Editing an antibody against a PadR domain protein

The target was a transcription regulator PadR C-terminal domain-containing protein from Gammaproteobacteria. The antibody Fv faced a helical site where leucines and isoleucines lay among charged side chains. No experiments were involved: all structures and binding outcomes were computed.

Target sequence: MRWIVAEKKTYQVEQLGRIELASWMTQQSEPAQLRDDLMVRLRAEAQLGNNQILPELLRHLGLHQEKLKLYQTIYDKDFKDSDDLNNRVLYIHKMILELGITMETEWIKWLEQVIPQLKLFAQDNVSGE

Starting antibody sequence: VH: EVQLVESGGGLVQPGGSLRLSCAASGFTIGDSFMHWVRQAPGKGLEWVGLIAREEDVEIYDPKFQDRATISADNSKNTAYLQMNSLRAEDTAVYYCARSHDGIFAYWGQGTLVTVSS VL: DIQMTQSPSSLSASVGDRVTITCRASRDVLYFPNWYQQKPGKAPKVLIYYDEYLAEGVPSRFSGSGSGTDYTLTISSLQPEDFATYYCLQMAQLESTFGQGTKVEIK

Computed backbone of the complex, before any changes:
Amino acid sequence: MRWIVAEKKTYQVEQLGRIELASWMTQQSEPAQLRDDLMVRLRAEAQLGNNQILPELLRHLGLHQEKLKLYQTIYDKDFKDSDDLNNRVLYIHKMILELGITMETEWIKWLEQVIPQLKLFAQDNVSGE
Amino acid sequence: EVQLVESGGGLVQPGGSLRLSCAASGFTIGDSFMHWVRQAPGKGLEWVGLIAREEDVEIYDPKFQDRATISADNSKNTAYLQMNSLRAEDTAVYYCARSHDGIFAYWGQGTLVTVSS
Amino acid sequence: DIQMTQSPSSLSASVGDRVTITCRASRDVLYFPNWYQQKPGKAPKVLIYYDEYLAEGVPSRFSGSGSGTDYTLTISSLQPEDFATYYCLQMAQLESTFGQGTKVEIK
């Protein structure tokens, strides 16, 4: 997902576009649902026990590590020493990036706990072929 | 079909500069991590750095950071390596490679740069 | 920042031999090393990804294993086409570090 990089883009709006955006801003929204294909695949692994989830978990770990590196590089370049407390736009962009860093950090932490245990279960299954 | 073709190698004098190109086809370089890896004659592989063009990020091995610049032109689907202050030990075959899922699955054939007087 | 120390630097073996190449990371890398094969005059080709998974088309005589800082590539029965140089690689947070390489020569 590249939503944090996309948040750096500045939207140029016409007068009518600005009015529509302001109206939309007053609408209520819902929190993101934590449904994804990885959780479905983990439930399938619990049912099947065939150890097919491990390469996908390792792939996800690597992808989150890559994204965290990108976010921290952008943070160090654009925000680390910024005067964001006197710049509303800069502060909002920094705040969004910090959330992305936090989310990727927690994904990595969780995967680092899960993968070793599932690998141990896979080793026990080899003997039961 | 994914293809990477390097060009711009050749003979360069010490102290000079090189500018290599990596023309890509079968994928969009802006959506990919594009790397430069080199190999001196009879020696091992050595990572130089990468560009993530969409994120506007370049990352280098520290030994090259002061004299290497990696860039990309999305309109030409081409990545570039510029190196300055060349020395004899910079003689190598220079590869570009695409990483995906933490794997270098696609490599160019390489371009030889020879640094000698 | 991660160094990958590969050994041996070269070896000679006969067709049918079991060959083991080792790679040690300077710090713990969780299940991420890849193994590459390079034949003379060619670009490297991935054999093993994420420590132990075979890339598509790679014969089952190749296997990878390891944990923590210590990783191995094993060729269970060496074939003539396995004459090549083998590299371990760590791609940690986009940064890549290759081992020094192991040249496998067929007697």

Antibody residues carry HC for heavy chain or LC for light chain, and unlabelled residues belong to the target. Numbering is sequential along each chain.

In the starting model, the HC loops gathered around Leu70 and formed salt bridges to Arg59 and Lys77. The LC loops covered the stretch from Pro55 to Leu70 and reached across to Glu112, Ile115 and Lys119.

Round 1. The predicted effect of glutamine in place of LC Tyr50 and lysine in place of LC Leu94 was strongly negative. The tyrosine had rested against Leu58 and Arg59, the leucine against Glu66, Lys69 and Leu70. No reliable complex emerged, so lost aromatic packing and repulsion from Lys69 were only possible explanations. Both edits were dropped.

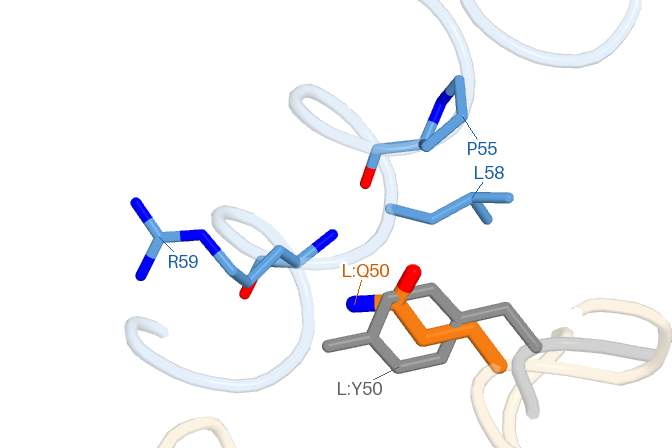
Glutamine (orange) in place of LC Tyr50 (gray), with target Pro55, Leu58 and Arg59 (blue). Throughout, dashed lines are the polar contacts of just the one model drawn; the text goes by what most predictions agree on, which may be fewer bonds.

Round 2. Alanine in place of HC Phe33, with isoleucine in place of LC Leu94, was expected to lower affinity sharply. Both original residues had touched Leu70. Removing a ring and shifting a branch point may have uncovered that leucine, although the variant could not be placed with confidence. The starting design stood.

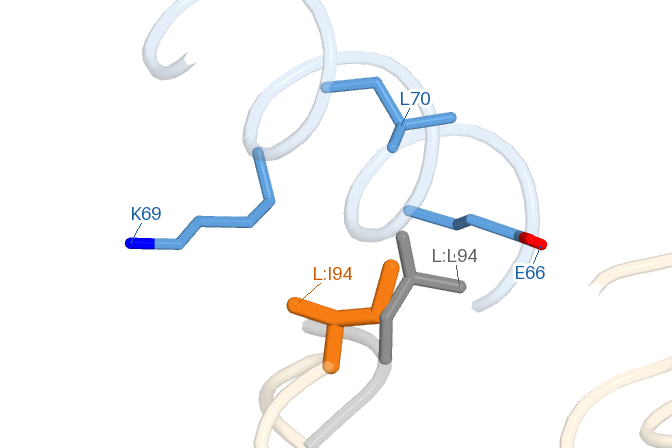
Isoleucine in place of LC Leu94, with target Glu66, Lys69 and Leu70.

Round 3. The antibody bearing leucine in place of LC Phe32 was predicted to stick better than the best design so far. This CDR-L1 position kept Leu58 and exchanged Gly62 for Leu61, suggesting that a branched aliphatic side chain suited the leucine pair. LC Leu30 also gained Pro116, and LC Gln93 gained Gln65. The edit was kept.

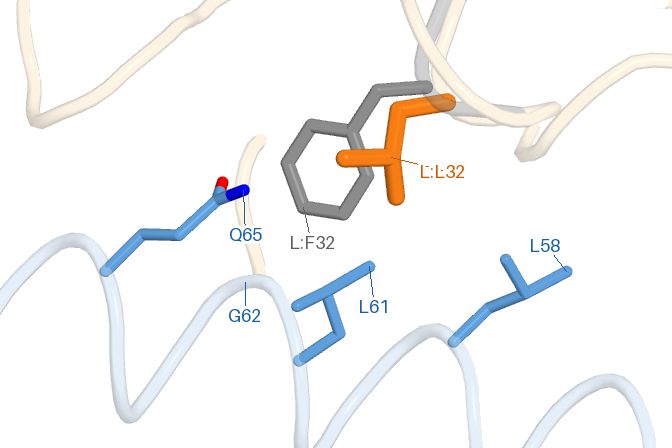
Leucine in place of LC Phe32, with target Leu58, Leu61 and Gly62.

Round 4. The computed binding call for leucine in place of LC Tyr53 was a loss. Either residue touched Pro55, but LC Tyr31 lost Ile115 and Lys119, and LC Leu32 lost Leu61. Aromatic rings often stack well on proline, so leucine may have been a poorer partner. Tyrosine stayed.

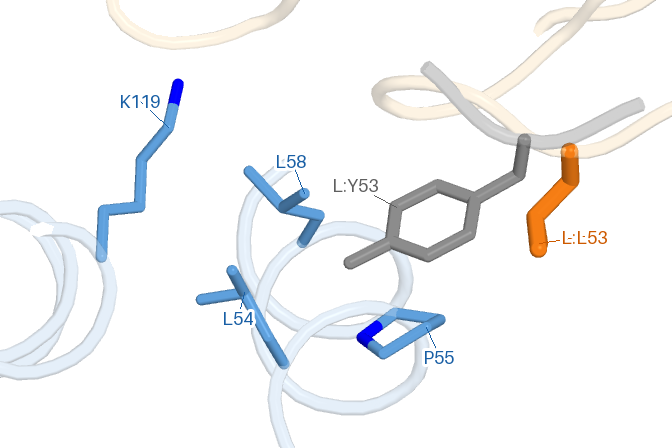
Leucine in place of LC Tyr53, with target Pro55, Leu58 and Lys119.

Round 5. Basically, tyrosines in place of HC Phe33 and LC Ala92 pushed predicted binding upward. The first preserved the ring against Leu70, while the second reached Gln65, where alanine had made no lasting contact. The added packing plausibly helped, but neither edit was tested alone. Both were carried forward.

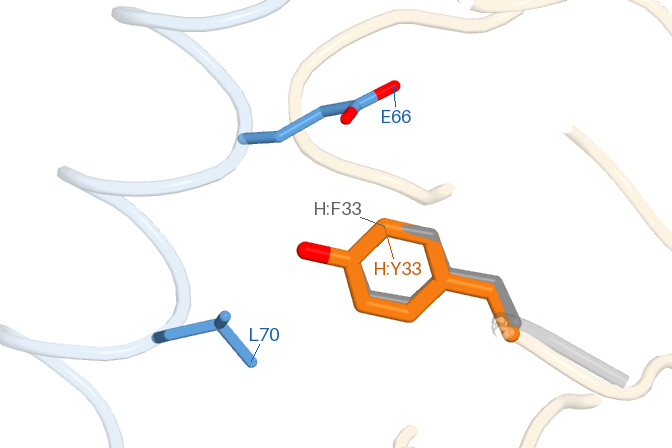
Tyrosine in place of HC Phe33, with target Glu66 and Leu70.

Round 6. With serine in place of HC Gly102 and valine in place of LC Leu30, the modelled antibody likely bound as before. Serine formed a hydrogen bond to Glu66, which glycine had only grazed. The shorter valine held Leu61 and Glu112 but lost Pro116. These changes may have cancelled or each mattered little, and neither was kept.

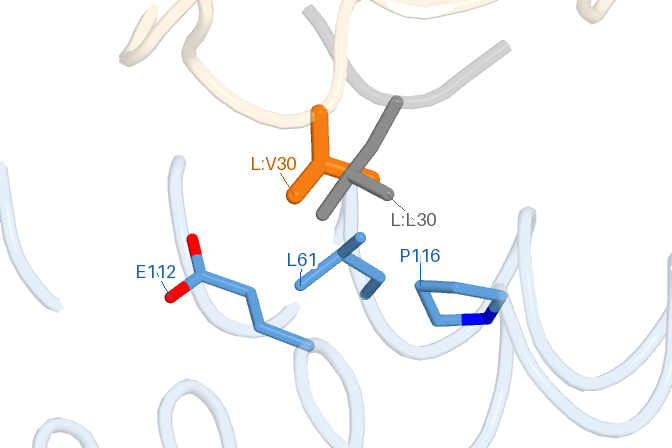
Valine in place of LC Leu30, with target Leu61, Glu112 and Pro116.

Round 7. The predicted effect of serine in place of HC Gly102 and asparagine in place of LC Met91 was neutral. Serine again bonded to Glu66, asparagine skimmed that residue as methionine had, and LC Glu95 added packing against Lys69. A new hydrogen bond may do little more than repay the cost of displacing water. Neither edit was retained.

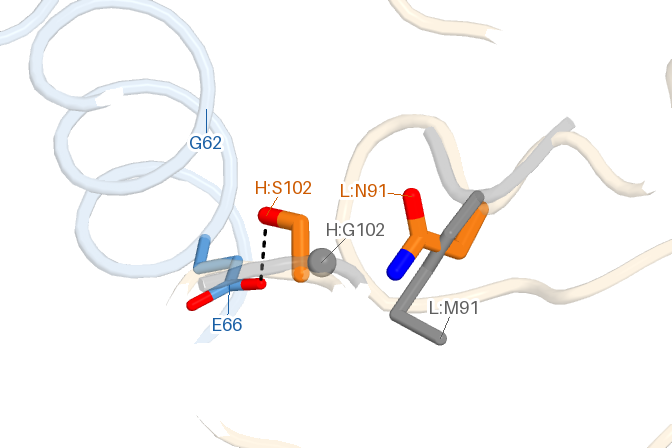
Serine in place of HC Gly102 and asparagine in place of LC Met91, with target Gly62 and Glu66.

Round 8. Tyrosine in place of HC Ala52, with leucine in place of LC Ser96, was expected to lower affinity. The ring pressed against Leu70, which alanine had scarcely reached, while LC position 96 still made no steady contact. However, HC Glu55 shifted from Leu70 to Ile74, and HC Asp56 lost its salt bridge to Lys77. The extra bulk may have displaced CDR-H2, and the pair was discarded.

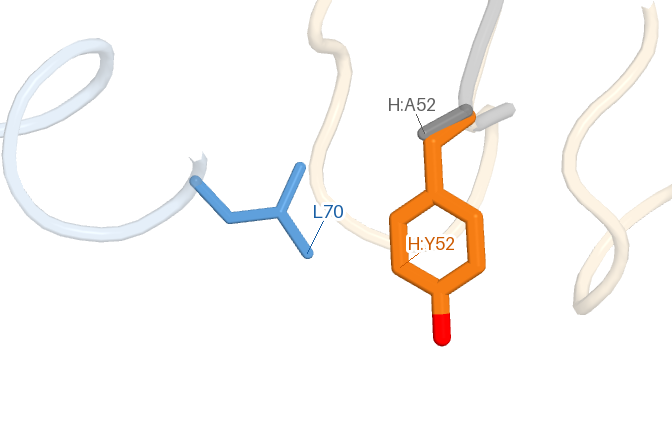
Tyrosine in place of HC Ala52, with target Leu70.

Round 9. The antibody bearing phenylalanine in place of LC Tyr53 was predicted to stick worse than the best design so far. The ring still met Pro55, and LC Tyr31 gained Gly62, so the contacts did not explain the decline. Together with round 4, this suggested that a ring alone was insufficient and the hydroxyl mattered. Tyrosine stayed again.

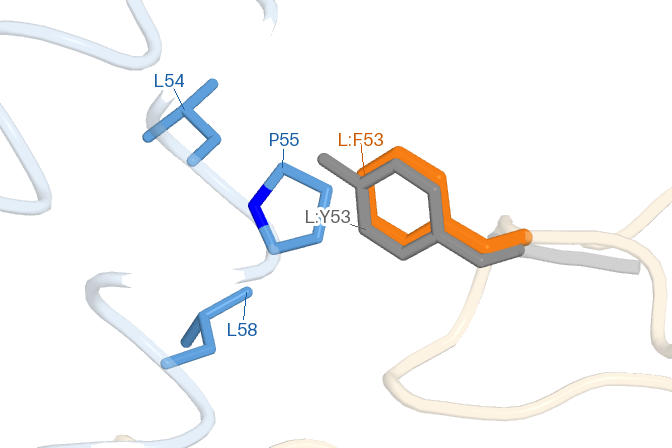
Phenylalanine in place of LC Tyr53, with target Leu54, Pro55 and Leu58.

Round 10. The computed call for aspartate in place of LC Leu94 and serine in place of LC Glu95 was a large loss. The edits removed the leucine that had covered Glu66, Lys69 and Leu70 and the glutamate that had paired with Lys69. Aspartate might also have repelled Glu66, but no dependable binding geometry was found. Both were rejected.

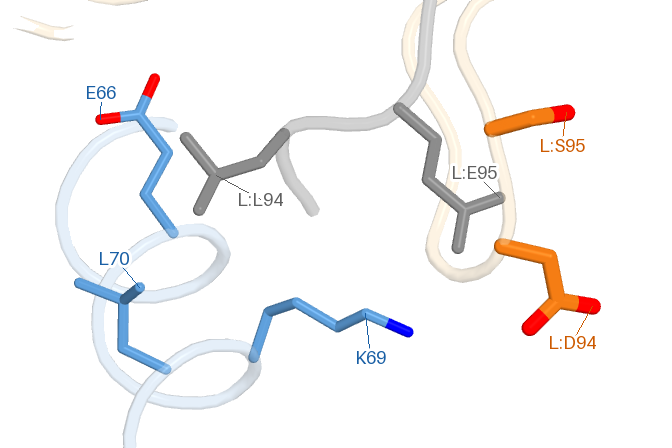
Aspartate in place of LC Leu94 and serine in place of LC Glu95, overlaid on the earlier design's pose, with target Glu66, Lys69 and Leu70.

Round 11. Tyrosine in place of HC Glu55 basically pushed predicted binding nowhere. Glutamate had touched Leu70, and the ring added Lys67 and Ile74. Broader contact here apparently offered no net advantage, and the edit was set aside.

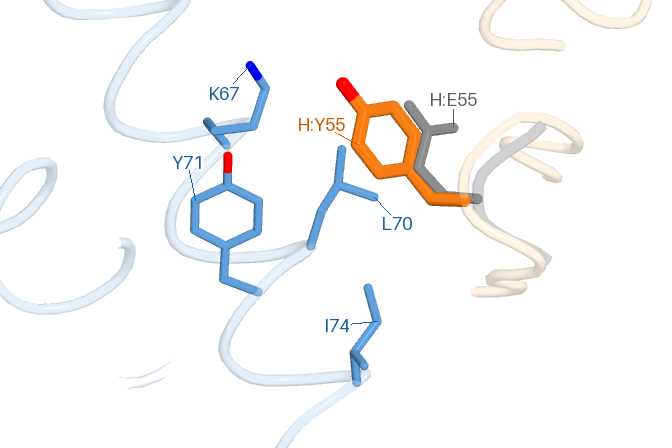
Tyrosine in place of HC Glu55, with target Lys67, Leu70 and Ile74.

Round 12. After serine was put in place of LC Gln93, the modelled antibody likely bound as before. The smaller side chain kept Lys69 but gave up Gln65, implying that glutamine's contact there was worth little. The best design so far was unchanged.

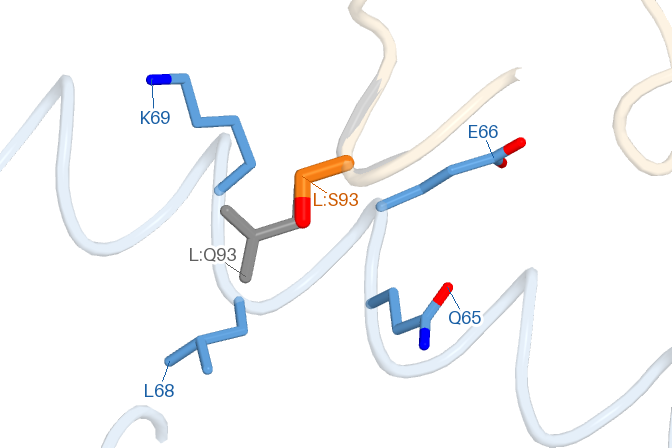
Serine in place of LC Gln93, with target Gln65, Leu68 and Lys69.

Round 13. The predicted effect of valine in place of LC Leu30 and methionine in place of LC Gln93 was positive. Valine kept Leu61, Glu112 and Pro116 and added Ile115, while methionine kept Gln65 and Lys69 and added Leu68. HC Tyr33 also gained Glu66, and LC Tyr31 gained Gly62. Wider hydrophobic packing probably helped, but valine had sat differently in round 6, so the credit could not be divided. Both edits were kept.

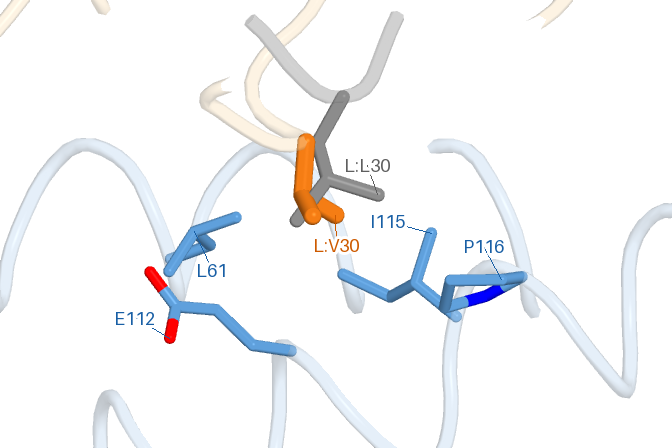
Valine in place of LC Leu30, with target Leu61, Glu112, Ile115 and Pro116.

Round 14. Serine in place of HC Arg53, with methionine in place of LC Tyr31, was expected to leave affinity intact. HC position 53 had no stable target contact either way. Methionine lay against Leu58 and Leu61 instead of Gly62, seemingly an even trade. Neither edit was adopted.

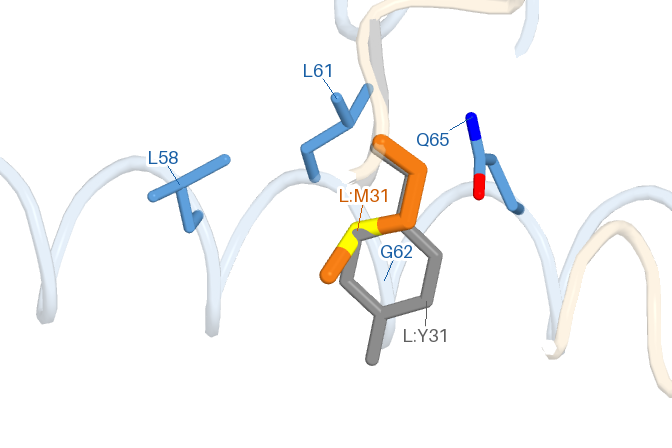
Methionine in place of LC Tyr31, with target Leu58, Leu61 and Gly62.

Round 15. The antibody bearing arginine in place of HC Gly30 and serine in place of HC Arg53 was predicted to stick about as well as the best design so far. Neither position consistently engaged the target before or after, which probably explained the result. Both edits were left behind.

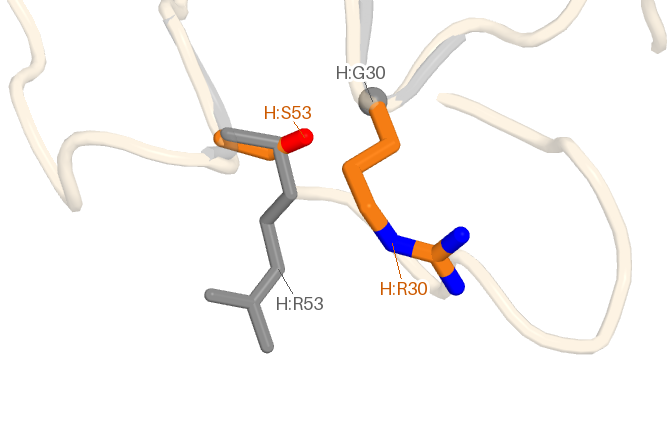
Arginine in place of HC Gly30 and serine in place of HC Arg53, with no target residue near enough to draw.

Round 16. The computed call for tyrosine in place of HC Glu55 and methionine in place of LC Tyr31 was essentially no change. Tyrosine again extended from Leu70 to Lys67 and Ile74, now with a hydrogen bond to Lys67. Methionine again traded Gly62 for Leu58 and Leu61. The contacts did not reveal why this brought no gain, and neither edit was kept.

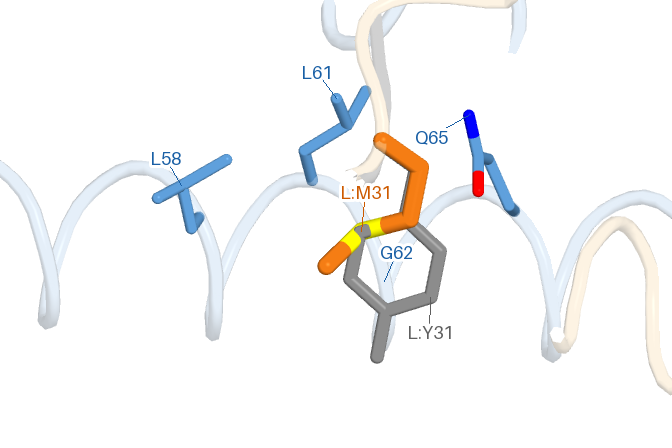
Methionine in place of LC Tyr31, with target Leu58, Leu61, Gly62 and Gln65.

The best design overall came from round 13 and was predicted to bind far better than the start. It carried HC Tyr33, LC Val30, LC Leu32, LC Tyr92 and LC Met93.

Final antibody sequence: VH: EVQLVESGGGLVQPGGSLRLSCAASGFTIGDSYMHWVRQAPGKGLEWVGLIAREEDVEIYDPKFQDRATISADNSKNTAYLQMNSLRAEDTAVYYCARSHDGIFAYWGQGTLVTVSS VL: DIQMTQSPSSLSASVGDRVTITCRASRDVVYLPNWYQQKPGKAPKVLIYYDEYLAEGVPSRFSGSGSGTDYTLTISSLQPEDFATYYCLQMYMLESTFGQGTKVEIK

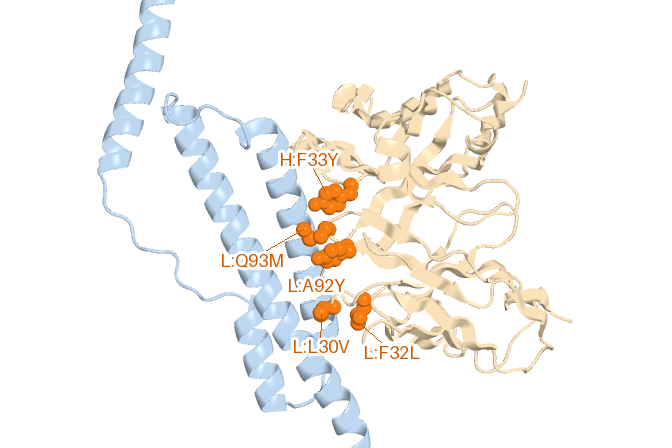
The whole final complex, with the target pale blue, the antibody pale orange and side chains that differ from the start as orange spheres.

Against this target, the predictions favored close hydrophobic packing along the helices. That meant aliphatic residues at LC 30 and LC 32 for the patch around Leu58, Leu61 and Ile115, tyrosine at LC 92 against Gln65, and methionine at LC 93 reaching Leu68. An aromatic ring at HC 33 and leucine at LC 94 covered Leu70 alongside HC Val57, while LC Tyr50 and LC Tyr53 covered Leu58, Arg59 and Pro55. Acidic side chains completed the modelled interface, pairing HC Asp56 with Lys77, HC Asp101 with Arg59, LC Asp51 with Lys119 and LC Glu95 with Lys69.

The predictions disfavored replacing LC Tyr53 with leucine or phenylalanine. They also argued against bulk at HC 52 and against disturbing LC Leu94, which changed in every large loss, although both warnings rested on paired edits. Extra contacts from HC 55 or HC 102 brought no predicted benefit, so a side chain's fit appeared to matter more than how much of the target it touched.